Interviewer: This site on the RNA 2',3'-cyclic phosphodiesterase from Bacillaceae mixes aromatic and aliphatic side chains with charged ones. A binder has to cover greasy surface while accommodating neighbours that prefer water. Ours is a 72-residue minibinder.

The target sequence: MTMTHFFIGISLEEAIAKSIYDQTSLLREEKQFKSWVHPLDYHLTLAFLGHPSSEDQLNQVKKDLERNLASYHSFDLQITEFQTFGRPQSPRIFWLGIEESEKLAELRSEVYQICQDAGFKLDERPFAPHITVARKWISEKDFLKQLIPSPEKLSFKVTAVDLFESKLDEVPKYHSIHNVMLR

The starting binder: SSEKEEIKRIAKILLREVLALMALLQAIAQADPDDDADDDDESSPSYQVVQAEFEAHAIKTKLQRLIRILEQ

Modelled complex:
């Protein structure tokens, strides 16, 4: 059996995902990114898990997520602006920023600790919350900053934390195998 | 107070330094293309540079917020 990739994340409400998708419609008509994230796959990653060493490792995470997040309350996040990283003329990532949130940082810290205690070797870099929209600019034309849409001010509510499995040959490719609702 | 002004001065210096780091990361990404990486390939050099850019951006954002608070 080939193990797939897993991560803990926050999905977006359908209305918010649609708004993001609509804001990029003109840029998508140019078909300039190799990979556009499907609107149902928009998410904010809290922890990358990669390949678990065993099914028990994932089960420990599921159990601890349910136990430890049960007292957390839902909260709002603000989406800031579209940006790019990677080569300026050929960006690798097209993404949306998230306004700083103490509640998000606290939630991520708990999720990180749960996954680390279950034995996952996690990325130790500081948490940098974002929502990826597209990957790998492949046009023969250079990417230009004026192609970046003006952001609509969007707020979305964090109501759940999901354990996602990445099935690369599917669209949408991220499938929740465990969901923990916040209060 | 002179302590608040010193903290603000240090924060502005750090902001300038992180902006220089971001410019360097951008130049590295431009000079050494790794176009083959899968979206999920965390081992690729291109992925590593992008993750470093996210780190630097987070630091920049915190410094900008700190300066804004100090200038109230």
């Amino acid at each position: 059996m080939t193990m797939t990739h897993f991560f803990i994340g926050i999905s977006l409400e359908e209305a918010i995902a649609k708004s993001i998708y609509d804001q990029t419609s003109l840029l998508r008509e140019e078909k300039q990114f190799k990979s556009w994230v499907h609107p149902l796959d928009y998410h904010l990653t809290l922890a990358f898990l990669g390949h678990p060493s065993s099914e028990d490792q994932l089960n420990q995470v599921k159990k601890d997520l349910e136990r430890n997040l049960a007292s957390y309350h839902s909260f709002d996040l603000q989406i800031t602006e579209f940006q790019t990283f990677g080569r300026p003329q050929s960006p690798r990532i097209f993404w949306l920023g998230i306004e700083e949130s103490e509640k998000l940082a606290e939630l991520r810290s708990e999720v990180y600790q749960i996954c680390q205690d279950a034995g996952f070797k996690l990325d130790e870099r500081p948490f940098a919350p974002h929502i990826t929209v597209a990957r790998k600019w492949i046009s023969e034309k250079d990417f230009l900053k004026q192609l970046i849409p003006s952001p609509e001010k969007l707020s979305f509510k964090v109501t759940a934390v999901d354990l996602f499995e990445s099935k690369l040959d599917e669209v949408p490719k991220y499938h929740s195998i465990h969901n923990v609702m916040l209060r | 107070s002179s302590e608040k002004e010193e903290i603000k001065r240090i924060a502005k210096i750090l902001l300038r330094e992180v902006l220089a780091l971001m410019a360097l990361l951008q130049a590295i990404a431009q000079a050494d293309p790794d176009d083959d990486a899968d979206d999920d390939d965390e081992s690729s050099p291109s992925y590593q540079v992008v993750q470093a850019e996210f780190e630097a951006h987070a630091i920049k954002t915190k410094l900008q917020r700190l300066i804004r608070i100090l200038e109230q």

Designer: All the structures and binding outcomes here come from computation, and none is measured. Each mutant is made from the best design so far, the incumbent, and compared with it.

Interviewer: True or false: S46N, in the binder's second helix, alters binding very little.

Designer: False; predicted binding improves, and this mutant becomes the incumbent. S46 hydrogen-bonds to the target's R92, whereas N46 has no steady partner. The binder shifts, and its Q26 gains hydrogen bonds to the target's R92 and G86 backbone. The benefit may come from that rearrangement.

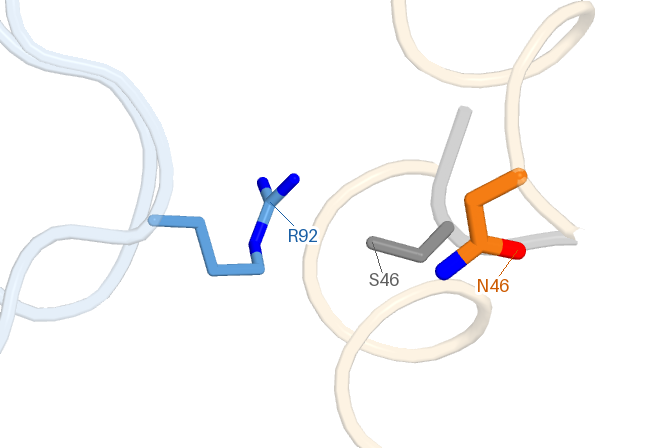
S46N beside target R92, with the old side chain gray, the new one orange and target residues blue. The close-ups each come from a single predicted structure, whose polar contacts are dashed; some don't hold up in repeat predictions, and the text doesn't count them.

Interviewer: Are Q26K and E53Q together likely to make the binder stickier?

Designer: No, it is predicted to be far less sticky, so the incumbent stays. Binder Q26, in the first helix, and E53, in the second, both engage the target's R92, E53 through a salt bridge. The mutant has no reliable placement. Adding a positive charge and removing a negative one beside an arginine could be responsible, but the changes aren't separated.

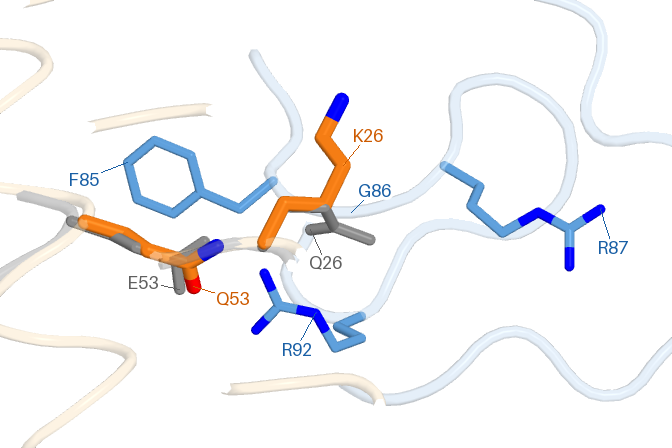
Q26K and E53Q laid onto the earlier pose, near target F85, G86, R87 and R92.

Interviewer: Describe how the mutant with M22I and E55Q binds.

Designer: More weakly than the incumbent, by prediction, so it is dropped. In the first helix, M22 grazes the target's F85, while I22 has no lasting contact. In the second, Q55 still rests against the target's R125 and P126 but lacks E55's salt bridge to R125. Binder Q26 also loses its hydrogen bond to target R92. Which loss matters is unclear.

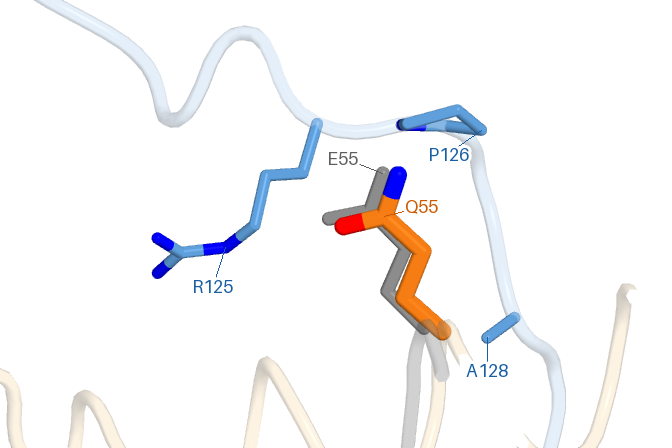
E55Q with target R125, P126 and A128.

Interviewer: In what direction, if any, would D32L with E55A move binding?

Designer: Upward in the prediction, and both are carried forward. In the binder's loop, D32 has no steady contact, and L32 just brushes the target's R87. A55 keeps touching target P126 but gives up R125, so that salt bridge appears dispensable. The pose shifts, bringing binder Q26 and Q30 against target P88. Neither change can take the credit alone.

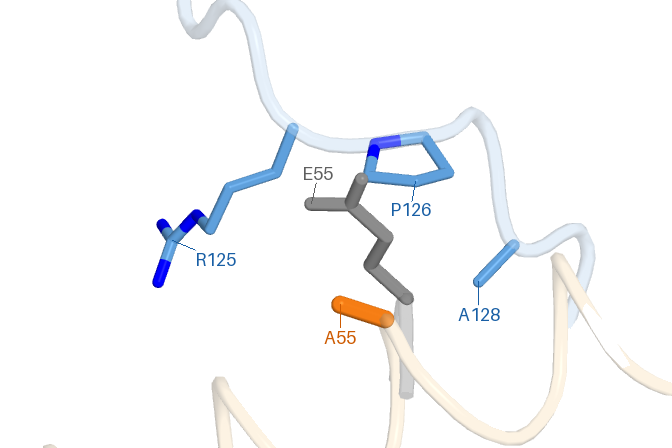
E55A with target R125, P126 and A128.

Interviewer: Is E53I with F54W bad news for binding?

Designer: Yes, very bad news for predicted binding, and neither is kept. F54, in the second helix, nestles among the target's F85, I93, W95, A128 and H130; W54 retains all but A128. I53 still meets target F85 but cannot make E53's hydrogen bond to the G86 backbone. The first helix loses its hold on target P88. The larger ring, the missing bond or both may unsettle the fit.

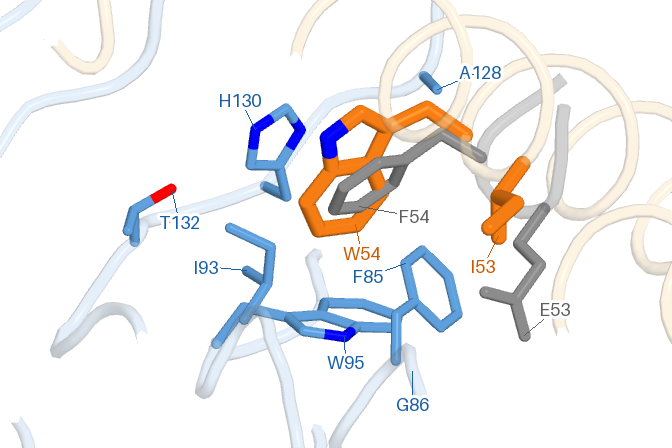
F54W and E53I among target F85, G86, I93, W95, A128 and H130.

Interviewer: True or false: F54E alone makes little difference.

Designer: False; computed binding deteriorates sharply, and F54 stays. The mutant cannot be placed on the target with confidence. Phenylalanine covers a largely hydrophobic patch, and glutamate would probably cover it poorly while paying heavily to shed the water around its charge.

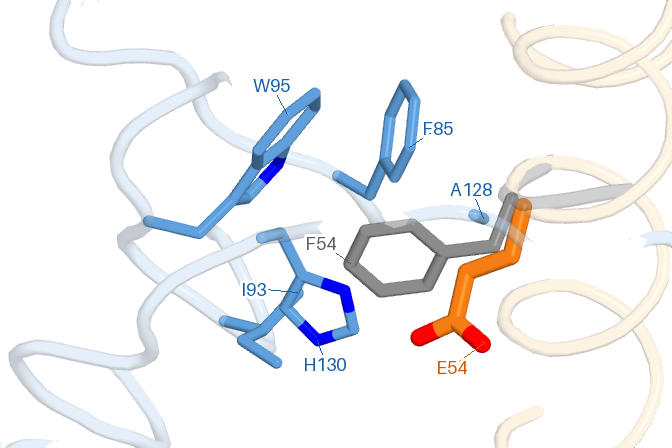
F54E laid onto the earlier pose, with target F85, I93, W95, A128 and H130.

Interviewer: Is D34Y with E53S likely to make the binder stickier?

Designer: No, predicted binding is about unchanged, and the incumbent remains. Loop residue D34 lies against the target's R87; in a shifted pose, Y34 lies against the target's K34, R92 and K136. S53 keeps contact with target F85 but loses the hydrogen bond to G86. Gains and losses may cancel.

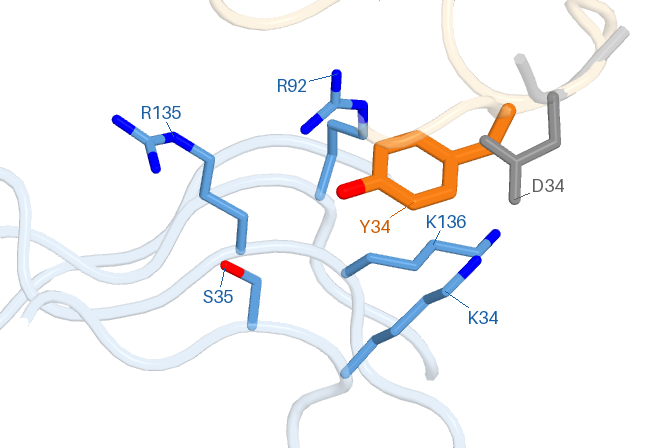
D34Y, with the old binder laid onto the new pose, near target K34, R92 and K136.

Interviewer: Describe how the D34P mutant binds.

Designer: It is expected to bind much as the incumbent does, and isn't adopted. Proline leans on the target's R87 just as aspartate does. Binder Q30 gains a backbone hydrogen bond to R87, while the loop loses polar links to target R135 and K136. In this design, position 34 seems not to need its charge.

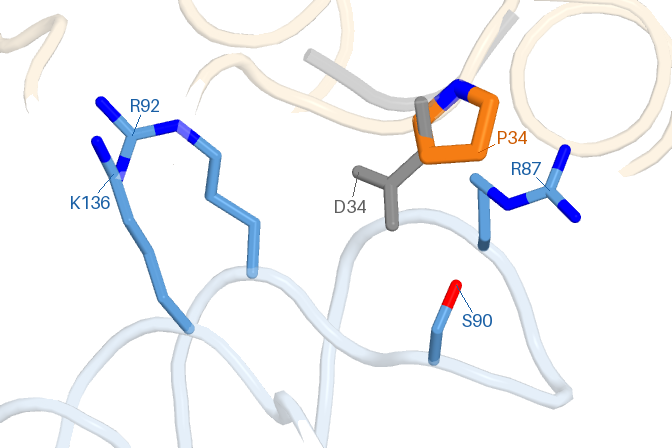
D34P with target R87, S90, R92 and K136.

Interviewer: Which way, if any, would V50Y with I59Y move binding?

Designer: Downward, as modelled, so both second-helix changes are dropped. V50 sits against the target's F85 and R92, whereas Y50 meets I93 instead. Y59 makes fuller contact with target P126 than I59 does, but the binder shifts and loses its contacts with P88. The added bulk may cost more in overall fit than it gains locally.

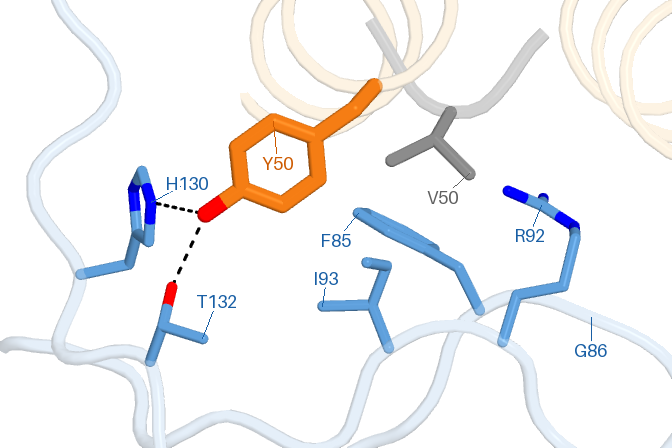
V50Y with target F85, R92, I93 and their neighbours.

Interviewer: Is R65F with I69K bad news?

Designer: No, it's good news for predicted binding, and this mutant becomes the incumbent. Near the end of the second helix, R65 touches the target's E100 and forms a salt bridge with E102. Now F65 lies against both, and K69 supplies the bridge to E102 from a previously idle position. Dividing surface cover and charge pairing between two residues plausibly suits this acidic edge, although binder T61 loses a hydrogen bond to E100.

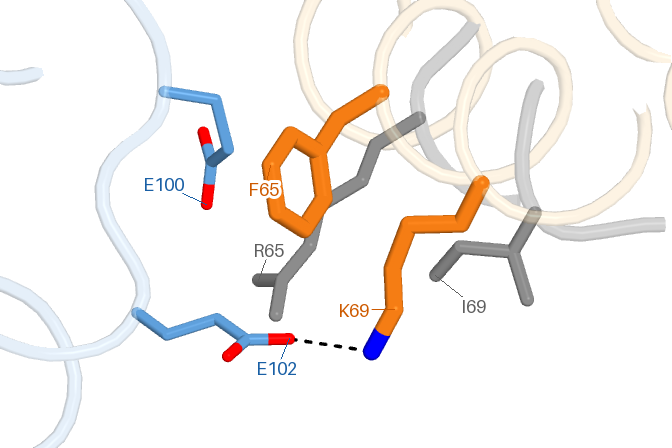
R65F and I69K with target E100 and E102.

Interviewer: True or false: P33W, in the binder's loop, barely affects binding.

Designer: False; predicted binding falls steeply, and P33 stays. Proline only skims the target's R87, while tryptophan presses against R87 and R92. However, binder A29, Q30 and L32 lose contacts along the target's G86 to P88 stretch. Proline may hold a useful loop shape, or tryptophan may simply be too large.

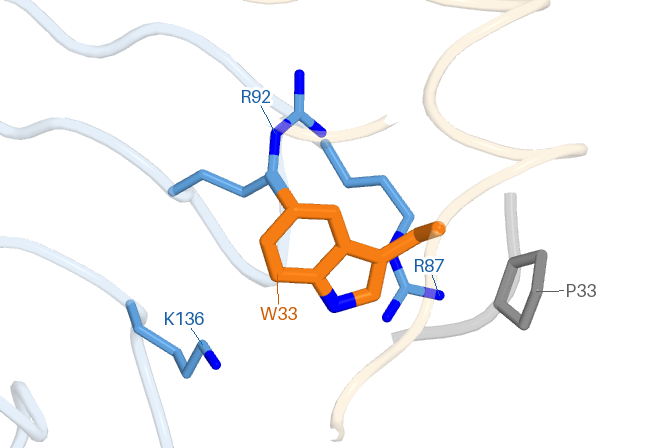
P33W, with the old binder laid onto the new pose, near target R87, R92 and K136.

Interviewer: Is L32E likely to make the binder stickier?

Designer: No, it is modelled as far less sticky, so L32 remains. Both residues make the same backbone hydrogen bond to the target's R87, which leaves the result unexplained by their own contacts. Nearby, binder D34 and D35 lose polar links to target R92. Another negative charge may disturb this already acidic loop.

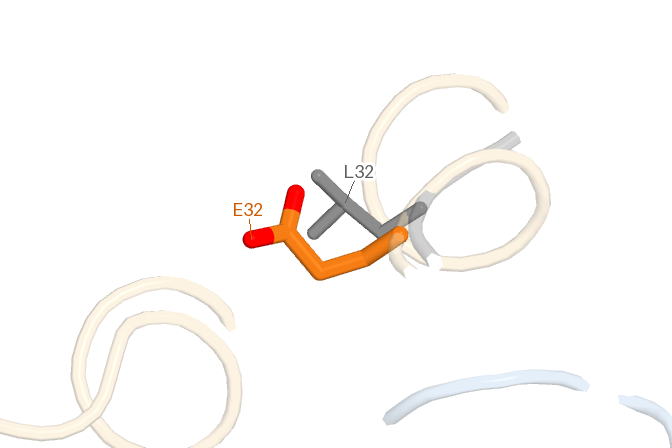
L32E, with no target residue close enough to be drawn.

Interviewer: Describe how the mutant with E53Q and H57Y binds.

Designer: About as the incumbent does, in the prediction, so neither is kept. Q53 preserves the contact with target F85 and the hydrogen bond to the G86 backbone. Along the same helix, Y57 covers target F85 and W95 as H57 does, adding a hydrogen bond to Q83. Position 53 apparently can do without a charge, at least alongside Y57.

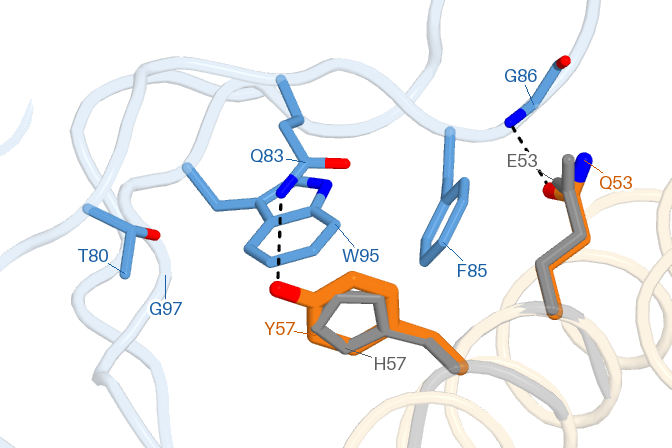
H57Y and E53Q with target Q83, F85, G86 and W95.

Interviewer: In what direction, if any, would Q26A move binding?

Designer: In none; computed binding stays about put, as does the incumbent. Q26 rests on the target's P88, which alanine hardly reaches, while binder M22 settles against target F85. The glutamine's contact seems either minor or easily compensated.

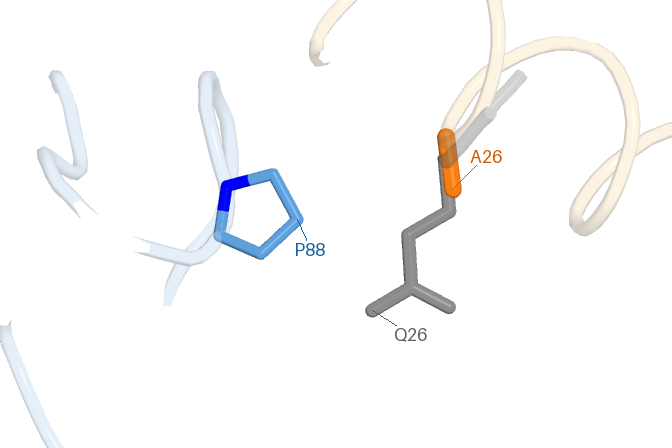
Q26A beside target P88.

Interviewer: Is Q26W with E53L bad news?

Designer: Yes, predicted binding is far weaker, and the pair is discarded. W26 moves from the target's P88 to F85 and G86. L53 still touches F85 but lacks the hydrogen bond to G86. The pose shifts, and binder A29, Q30 and L32 lose contacts with that target loop. Crowding is a plausible cause, though neither change is isolated.

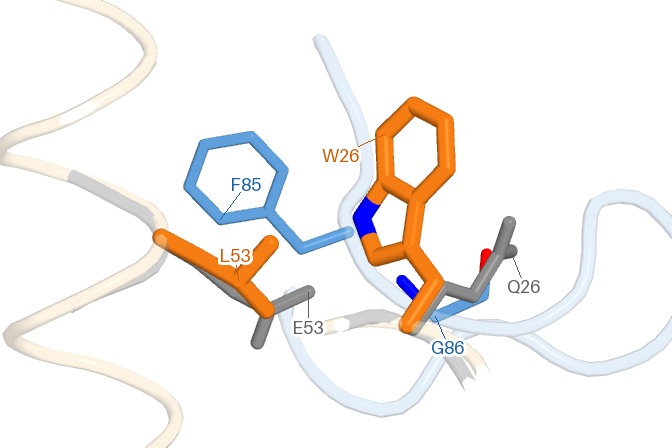
Q26W and E53L, with the old binder laid onto the new pose, near target F85 and G86.

Interviewer: True or false: Q26S alters binding very little.

Designer: True, as predicted, and the incumbent holds. Like alanine, serine makes only glancing contact with the target's P88, and binder M22 again comes against target F85. Small side chains appear acceptable here, polar or not.

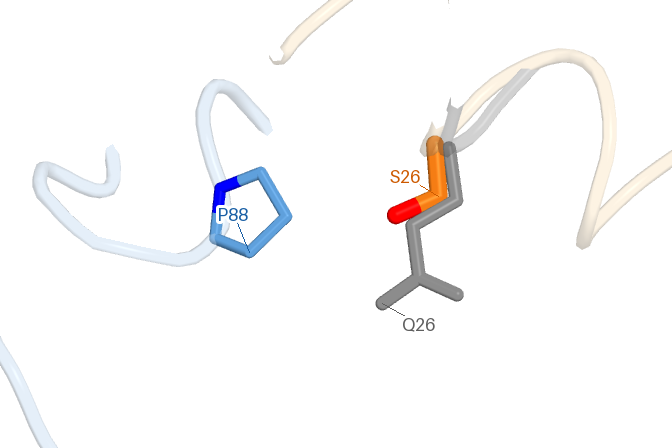
Q26S beside target P88.

Interviewer: Are D34Q and Q51D likely to make the binder stickier?

Designer: No, binding is expected to stay about the same, and neither is carried forward. In this incumbent, D34 hydrogen-bonds to the target's S90 and forms salt bridges with R92 and K136. Q34 trades those for a hydrogen bond to R92, still touching R87. In the second helix, D51 adds a salt bridge to Q51's contact with target R125, perhaps offsetting the loop's losses.

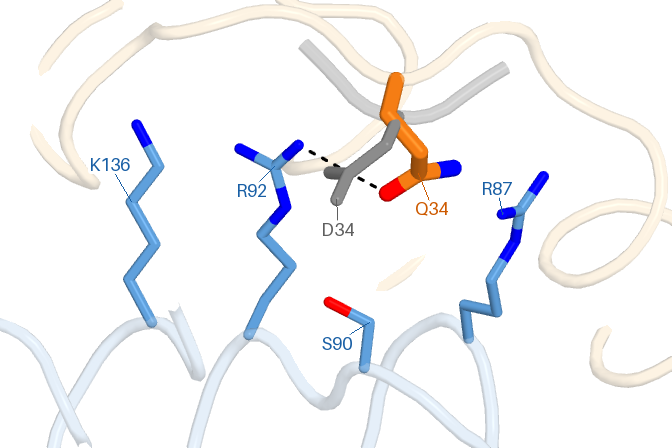
D34Q with target R87, S90, R92 and K136.

Interviewer: Which design comes out best overall?

Designer: The one carrying D32L, S46N, E55A, R65F and I69K. Its predicted binding is far better than the start's, and its interface is modelled with confidence.

Its sequence: SSEKEEIKRIAKILLREVLALMALLQAIAQALPDDDADDDDESSPNYQVVQAEFAAHAIKTKLQFLIRKLEQ

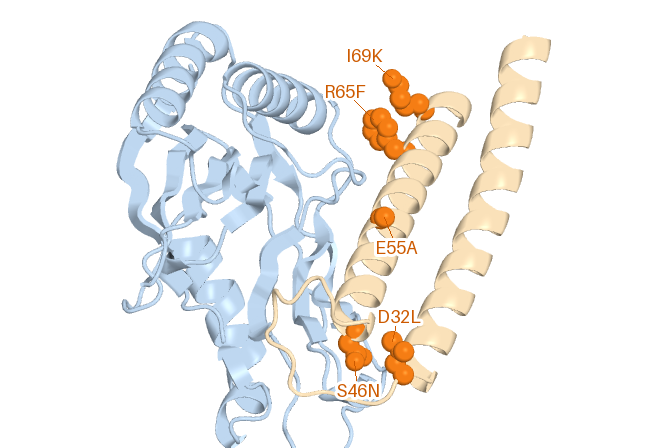
The whole final complex, with the target pale blue, the binder pale orange and side chains that differ from the start as orange spheres.

Interviewer: What does this target want from a binder?

Designer: The predictions favor phenylalanine at binder position 54, on the target patch around F85, I93 and W95, flanked by a compact V50 and a ring at 57. Binder position 53 accepts glutamate, and glutamine or serine in some pairings. Further along, they favor F65 with K69 against the target's E100 and E102. They also favor N46, and A55 together with L32, in a binder whose loop keeps P33 and offers polar groups to the target's R87, R92 and K136. Binder positions 26 and 34 allow some freedom, with small residues tolerated at 26.

They argue against glutamate at binder positions 32 or 54 and tryptophan at 33. On the less certain evidence of paired changes, they also discourage lysine or tryptophan at 26, isoleucine or leucine at 53, tryptophan at 54, and tyrosines at 50 and 59.